# Side chains at the interface of a minibinder and an EthD domain

The binder covers a largely helical surface on an EthD domain-containing protein from Sordariomycetes. Nonpolar side chains, several of them methionines, mix there with serines and glycines, while a strand, nearby loops and a few charged residues complete the patch.

Target sequence: MAYTVVMLVYRNPKMTPGQFKDHYENKHIPLMKKLLGASFPLSHSRRYILRSDADGHTATVLAGTQVDFEFDCVSELKFESEAGFHSMSTLLSSAENSEAVGEDCMAFMDPGKTKMVVLGEVNTTSG

Starting minibinder, 72 residues: MSIEELEEIAEELMEELKEKKGKDIPEIYFIIFWYRWMVYAAKKNYEEGEVEEEEAIKFLESIIPILRRLLQ

Folding the sequences together gives this model.
């Protein structure tokens, strides 16, 4: 049974959105691929909020307010099963890996704000 | 309470979660990893001068009830 986790990732307040994206794509993902090997998710998608280059880095909000969209990335981790998620989690929490993973995450993410939830059924209708 | 004392409490709760809920909450190892990282982050931010001691303490104090609710 597929197992899917959605994350609302908030950037480290010391970073611009560009720096956050650069670190996520070019540092974090390669590190996770190296450390997790076969336990890496079937997919890890990153959907970045489009933000202005101007000061404040505001989003184009179609409904709601800027405060509703303070996260910078909607990420999805997909696994073939719950066991795959457990396998990844065991590796991340190991004494071997936890310091390196923690330091990397601290560089680009805000741990106090970042949220994660397991999705239920995922259905897609195409036009 | 001190940062060290709050860290110790959080670590004890995380270990208890693993022992008591490991079979019932399949996600327990990821949850423990996440909150252990949050504890590490609070300490490091204080040590580097990014937050005041009171801020770090309040952050750590916010984690304790979450861990306790998971034990219920």
């Amino acid at each position: 049974m597929a197992y899917t986790v959605v994350m609302l990732v908030y950037r480290n307040p010391k970073m611009t959105p560009g720096q956050f994206k650069d670190h996520y794509e070019n540092k974090h993902i390669p590190l996770m691929k190296k450390l997790l090997g076969a336990s890496f998710p079937l997919s890890h998608s990153r959907r970045y909020i489009l933000r202005s280059d101007a000061d404040g880095h505001t989003a184009t909000v179609l409904a709601g307010t800027q405060v509703d969209f303070e996260f910078d990335c909607v990420s999805e981790l997909k696994f073939e099963s719950e066991a795959g998620f457990h396998s990844m989690s065991t590796l991340l929490s190991s004494a071997e890996n936890s310091e390196a993973v923690g330091e990397d995450c601290m560089a680009f993410m805000d741990p106090g704000k970042t949220k994660m939830v397991v999705l239920g059924e995922v259905n897609t209708t195409s036009g | 309470m001190s940062i060290e004392e709050l860290e110790e409490i959080a670590e004890e709760l995380m270990e208890e979660l693993k022992e008591k809920k490991g079979k019932d909450i399949p996600e327990i190892y990821f949850i423990i990893f996440w909150y252990r990282w949050m504890v590490y982050a609070a300490k490091k931010n204080y040590e580097e001068g990014e937050v005041e001691e009171e801020e770090a303490i309040k952050f750590l104090e916010s984690i304790i009830p979450i861990l306790r609710r998971l034990l219920q």

The binder lays its second helix along this surface, with the beginning near target Glu82 and His86 and the later turns near target Glu103 and Met106. All structures and effects on binding described here come from computation, with nothing measured. Each trial modifies the working design, the best one so far, and is compared with it.

## 1. Phe33Met

Phe33Met leaves predicted binding about the same. In the binder's second helix, Phe33 rests against target Leu92, Ser93 and Val101. Methionine keeps the first two, and binder Trp34 picks up target Pro111. A flexible nonpolar chain seems an adequate substitute for the ring, but with no gain, Phe33 stays.

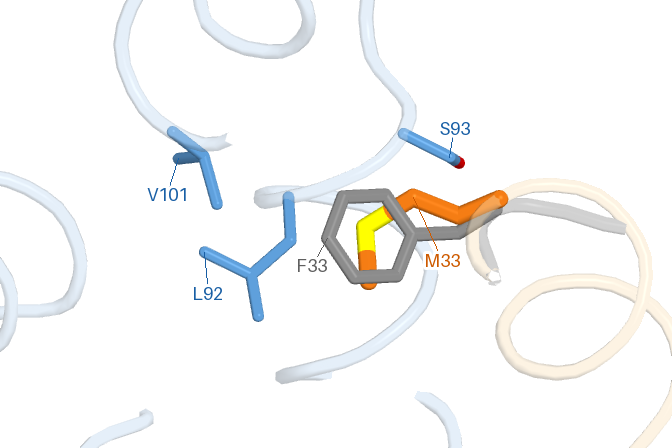
Phe33Met, with the old side chain in gray, the new one in orange, and target Leu92, Ser93 and Val101 in blue. These views use one predicted model apiece and draw its polar contacts as dashes; the text goes by what most predictions agree on, which may be fewer bonds.

## 2. Phe30Ile

Phe30Ile is predicted to weaken binding. Early in the second helix, the phenylalanine lies against target Phe85, Met88, Ser89 and Met116. The variant cannot be placed reliably on the target, so its contacts are unknown; a shorter, branched side chain may fill this site poorly. The working design keeps Phe30.

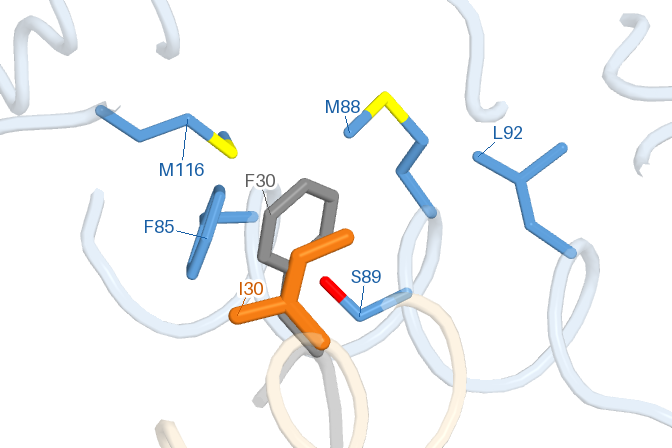
Phe30Ile beside target Phe85, Met88, Ser89, Leu92 and Met116.

## 3. Lys44Phe

Lys44Phe scores below the working design and is dropped. Late in the second helix, lysine forms a salt bridge with target Glu103 and leans on target Met106. Phenylalanine offers neither its charge nor its slender, flexible shape, but without a dependable model of the variant complex, the cause remains open.

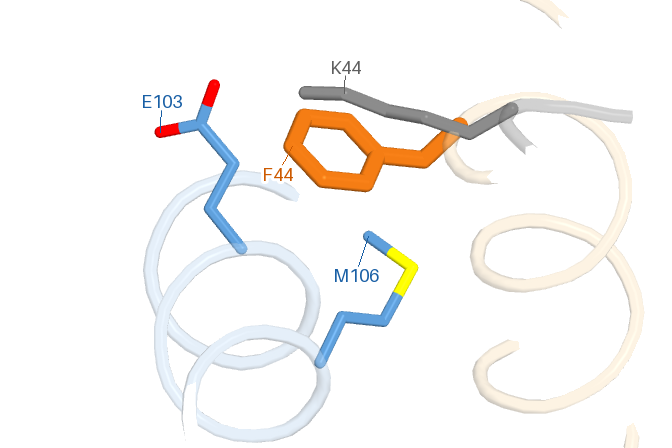
Lys44Phe with target Glu103 and Met106.

## 4. Tyr29Met/Phe30Tyr

With Tyr29Met/Phe30Tyr, predicted binding is essentially unchanged, and neither substitution is kept. Binder Met29 retains the contact with target His86 and adds Ser89, while binder Tyr30 meets the same residues as phenylalanine did. Elsewhere, the backbone of binder Gly22 gains a hydrogen bond to target His86, and binder Lys44 loses its salt bridge. Position 30 appears to accept another aromatic ring, although opposing effects could be cancelling.

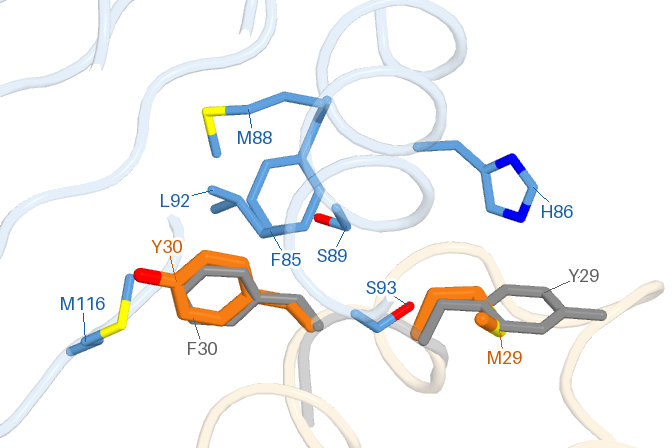
Tyr29Met/Phe30Tyr among target Phe85, His86, Met88, Ser89 and Met116.

## 5. Trp37Met

Trp37Met is expected to enhance affinity greatly. Midway along the second helix, tryptophan hydrogen-bonds to the backbone of target Gly102 and contacts that residue, Cys105, Met109 and Pro111. Methionine gives up the hydrogen bond and Met109 but holds the rest. Meanwhile, binder Tyr29 reaches target Ser89 and Thr90, and binder Phe33 reaches target Ser98. Removing the bulky indole plausibly lets the helix settle more snugly. Met37 enters the working design.

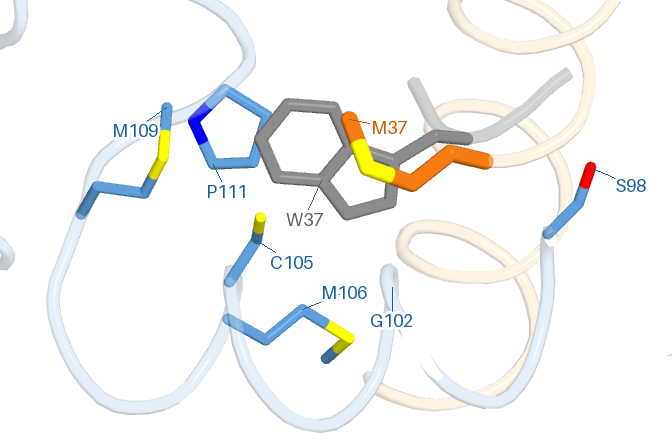
Trp37Met with target Gly102, Cys105, Met109 and Pro111.

## 6. Phe30Lys

Predicted binding is much weaker with Phe30Lys, which is discarded. No trustworthy bound arrangement emerges. A likely difficulty is that lysine removes the ring and brings a charge among target Phe85, Met88 and Met116, none of which can pair with it.

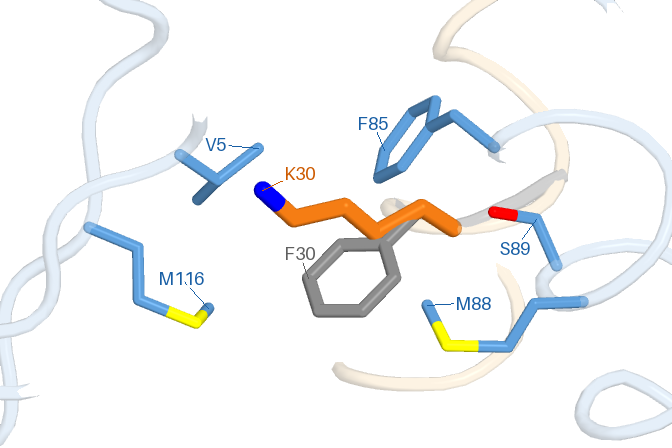
Phe30Lys, overlaid on the earlier design's pose, with target Val5, Phe85, Met88, Ser89 and Met116.

## 7. Phe30Ile

Phe30Ile, now in the design carrying Met37, is expected to reduce affinity sharply. Isoleucine reaches only target Phe85, losing Met88, Ser89 and Met116. Farther along, binder Arg36 and Tyr40 part from target Ser98 and Glu99, respectively, though binder Trp34 gains target Met7. Nonpolar character alone seems insufficient without the ring's reach and flat shape. Phe30 remains.

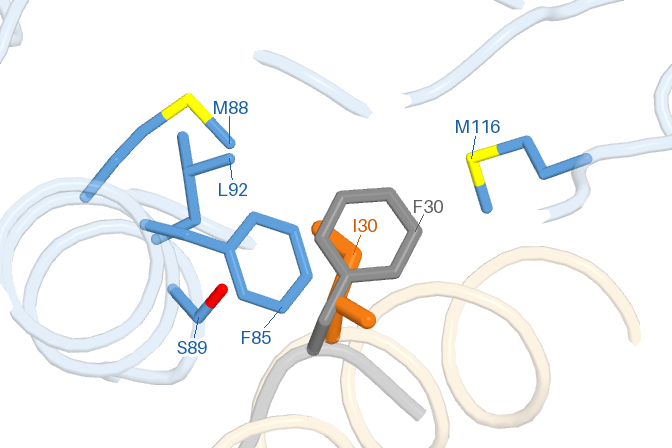
Phe30Ile and the surrounding target Phe85, Met88, Ser89, Leu92 and Met116.

## 8. Tyr29Glu/Phe33Arg

Tyr29Glu/Phe33Arg scores far below the working design and is set aside. Tyrosine covers target His86, Ser89 and Thr90, whereas glutamate finds no lasting partner. Arginine hydrogen-bonds to target Thr90 and keeps Ser93, but leaves Leu92, Ser98 and Val101. The binder shifts, and the losses include the hydrogen bond from its Arg36 to the backbone of target Ser93. Charges probably suit this uncharged stretch poorly, though neither substitution can be blamed individually.

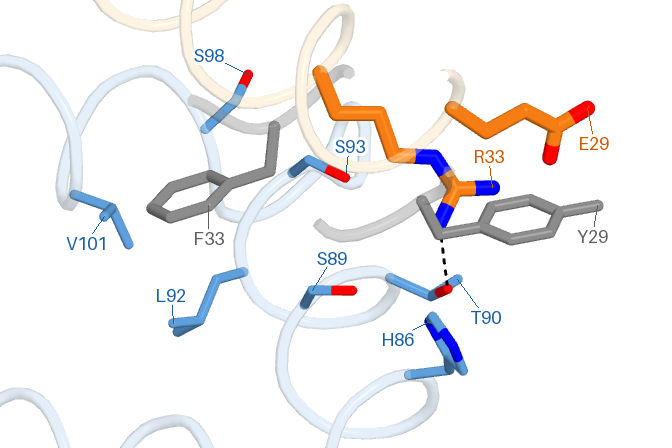
Tyr29Glu/Phe33Arg with target His86, Ser89, Thr90, Leu92, Ser93, Ser98 and Val101.

## 9. Glu27Lys

Glu27Lys makes no appreciable difference to predicted binding. At the start of the second helix, glutamate hydrogen-bonds to target Tyr3 but sits near the negative charge of target Glu82. Lysine only grazes target Phe85, and binder Pro26 loses contact with Glu82. Relief of the repulsion may offset the lost contacts, or the position may matter little. The substitution is not retained.

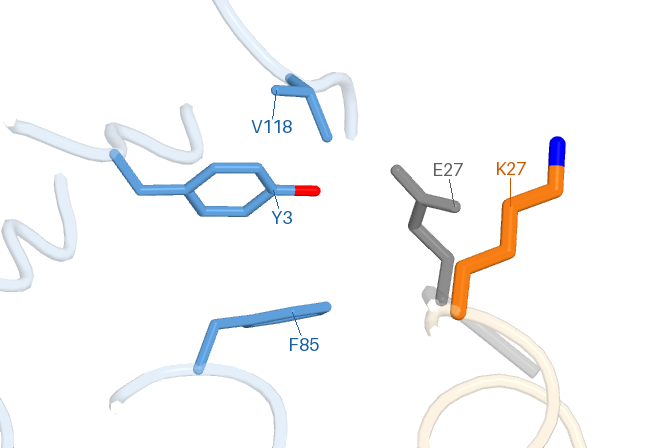
Glu27Lys near target Tyr3, Phe85 and Val118.

## 10. Pro26Thr

Pro26Thr scores about level with the working design. From the loop before the second helix, proline touches target Glu82. Threonine keeps that contact, adds a hydrogen bond to it and meets target His86, while binder Phe30 loses target Ser89. The new hydrogen bond may do little more than replace one with water. Pro26 stays.

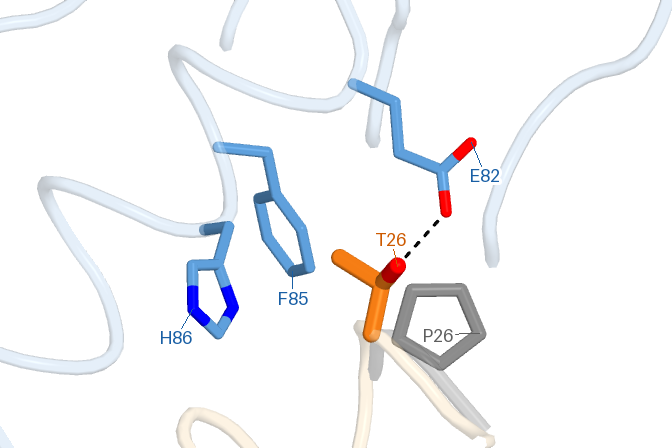
Pro26Thr with target Glu82, Phe85 and His86.

## 11. Tyr29Pro

Tyr29Pro is predicted to strengthen binding. Proline keeps target His86 and Ser89 but loses Thr90. The backbone of binder Gly22 now hydrogen-bonds to His86, binder Ile32 meets target Ser93, and binder Phe59 leaves target Gly112. Proline is often comfortable in a helix's first turn, and its compact ring may stiffen this end and allow a closer approach. The Gly22 bond also appears in trial 4 with no net gain, so it may not be the explanation. Pro29 is carried forward.

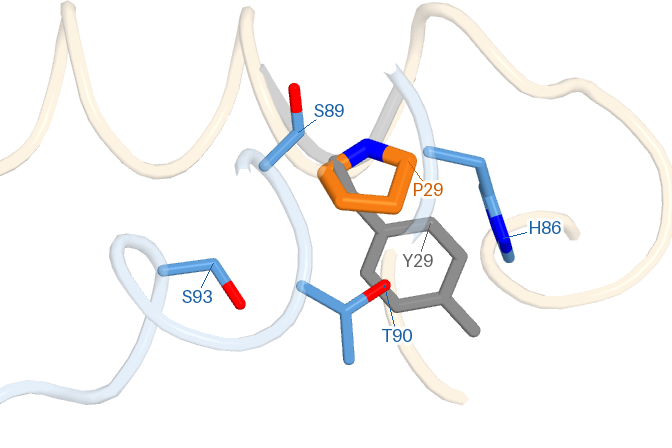
Tyr29Pro beside target His86, Ser89, Thr90 and Ser93.

## 12. Glu27Tyr/Tyr40Phe

Predicted binding is stronger with Glu27Tyr/Tyr40Phe, and both join the working design. At binder position 27, the hydrogen bond to target Tyr3 and the charge near target Glu82 give way to a glancing contact with target Phe85. At position 40, later in the helix, removing the hydroxyl ends a hydrogen bond to target Glu103, but the ring still lies along Glu99, Glu103 and Met106 and adds Gly102. Closer seating of that ring is a reasonable guess, although neither substitution is tested alone.

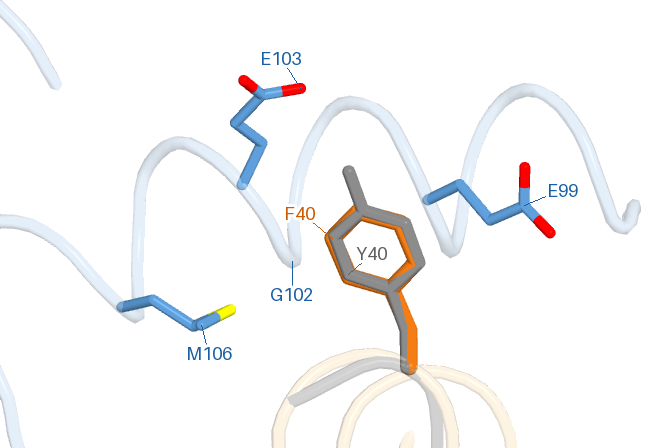
Tyr40Phe with target Glu99, Gly102, Glu103 and Met106.

## 13. Ala41Ile

Ala41Ile scores above the working design and is adopted. From this second-helix position, alanine reaches only target Met106; isoleucine also spans Gly102 and Pro111. Binder Met37 gains target Val101 and binder Met38 gains target Pro111, while binder Phe40 releases Met106. The larger nonpolar side chain appears to fill space that alanine leaves empty.

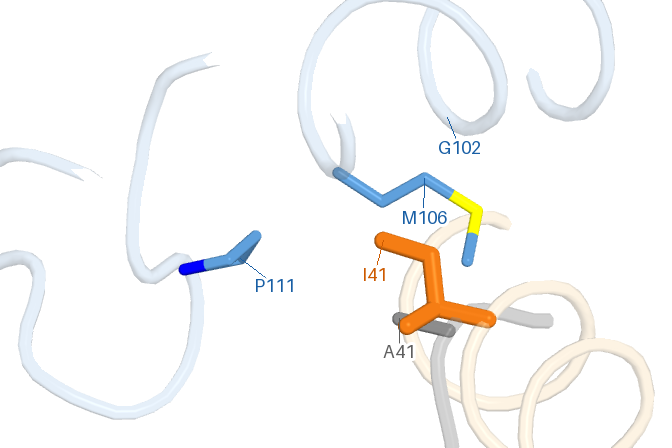
Ala41Ile with target Gly102, Met106 and Pro111.

## 14. Glu48Asn

Expected affinity holds steady with Glu48Asn, which is not kept. At the end of the second helix, glutamate has no persistent target contact, and asparagine merely brushes target Met106. The salt bridge between binder Lys44 and target Glu103 disappears, again without a net penalty, suggesting that its loss alone does not explain trial 3.

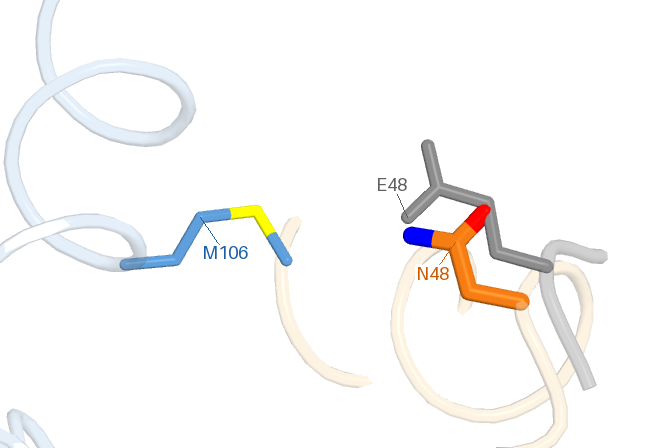
Glu48Asn near target Met106.

## 15. Glu7Lys

Glu7Lys is predicted to leave binding much as it is. This position in the binder's first helix makes no stable contact with the target in either form, which fits its indifference to charge reversal. The working design keeps Glu7.

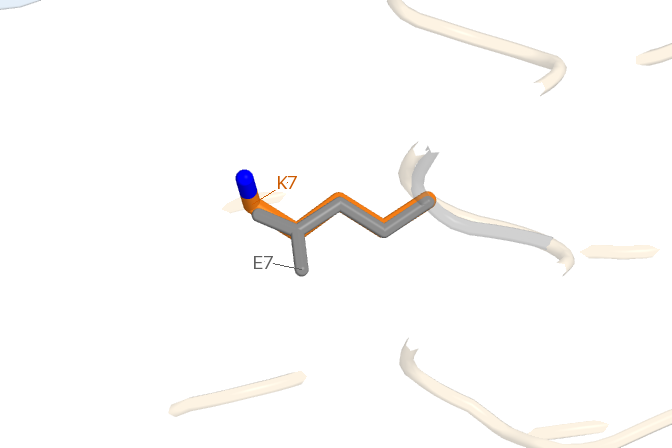
Glu7Lys, with no target residue close enough to be drawn.

## 16. Phe30Ser

Phe30Ser is predicted to weaken binding severely and is rejected. The variant's placement is too uncertain to assign contacts. A small polar serine presumably cannot cover target Phe85, Met88, Ser89 and Met116 as the ring does.

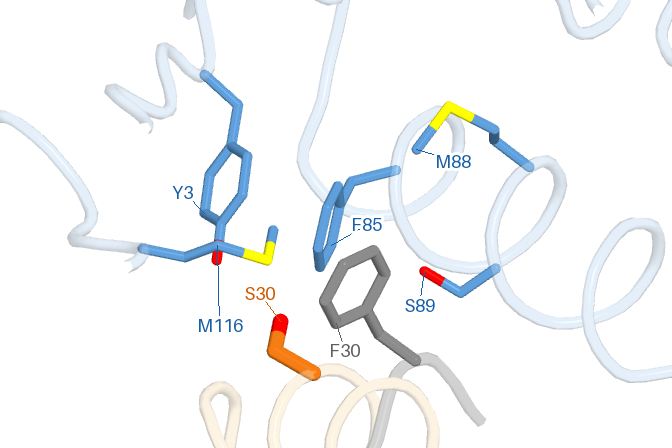
Phe30Ser with target Tyr3, Phe85, Met88, Ser89 and Met116.

## The final design and what the target wants

The best design carries Glu27Tyr/Tyr29Pro/Trp37Met/Tyr40Phe/Ala41Ile. Its predicted binding is far stronger than that of the starting design, and its interface is modelled with confidence.

Final sequence: MSIEELEEIAEELMEELKEKKGKDIPYIPFIIFWYRMMVFIAKKNYEEGEVEEEEAIKFLESIIPILRRLLQ

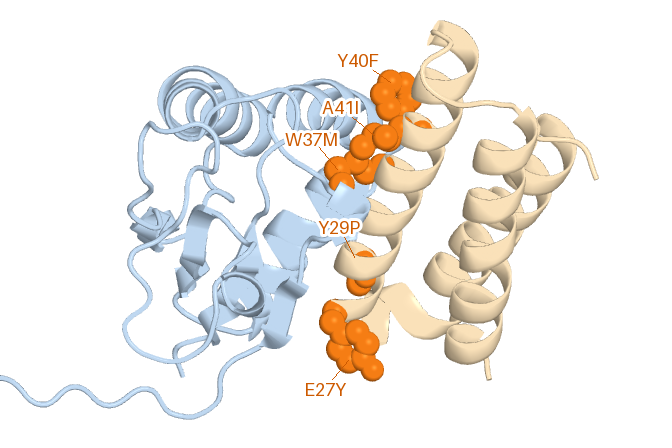
The final complex, with the target in pale blue, the binder in pale orange and side chains that differ from the start as orange spheres.

The predictions favor a helix with a closely fitted nonpolar face. Binder position 30 calls for an aromatic ring against target Phe85, Met88 and Met116, and position 33 accepts phenylalanine or methionine against target Leu92. Around target Gly102, the preferred combination is a flexible methionine at binder position 37 and isoleucine at 41, alongside Phe40, whose benefit is seen only together with Tyr27. Proline suits binder position 29, beside target His86.

Polar links flank this face, joining binder Gly22, Arg36, Lys44 and Glu50 to target His86, Ser93, Glu103 and Lys14, respectively. Fit seems to count for more than individual hydrogen bonds, and single substitutions at binder positions 7, 26, 27 and 48 change little. The predictions argue against isoleucine, lysine or serine at binder position 30, the charged pair Glu29 and Arg33, and phenylalanine in place of Lys44.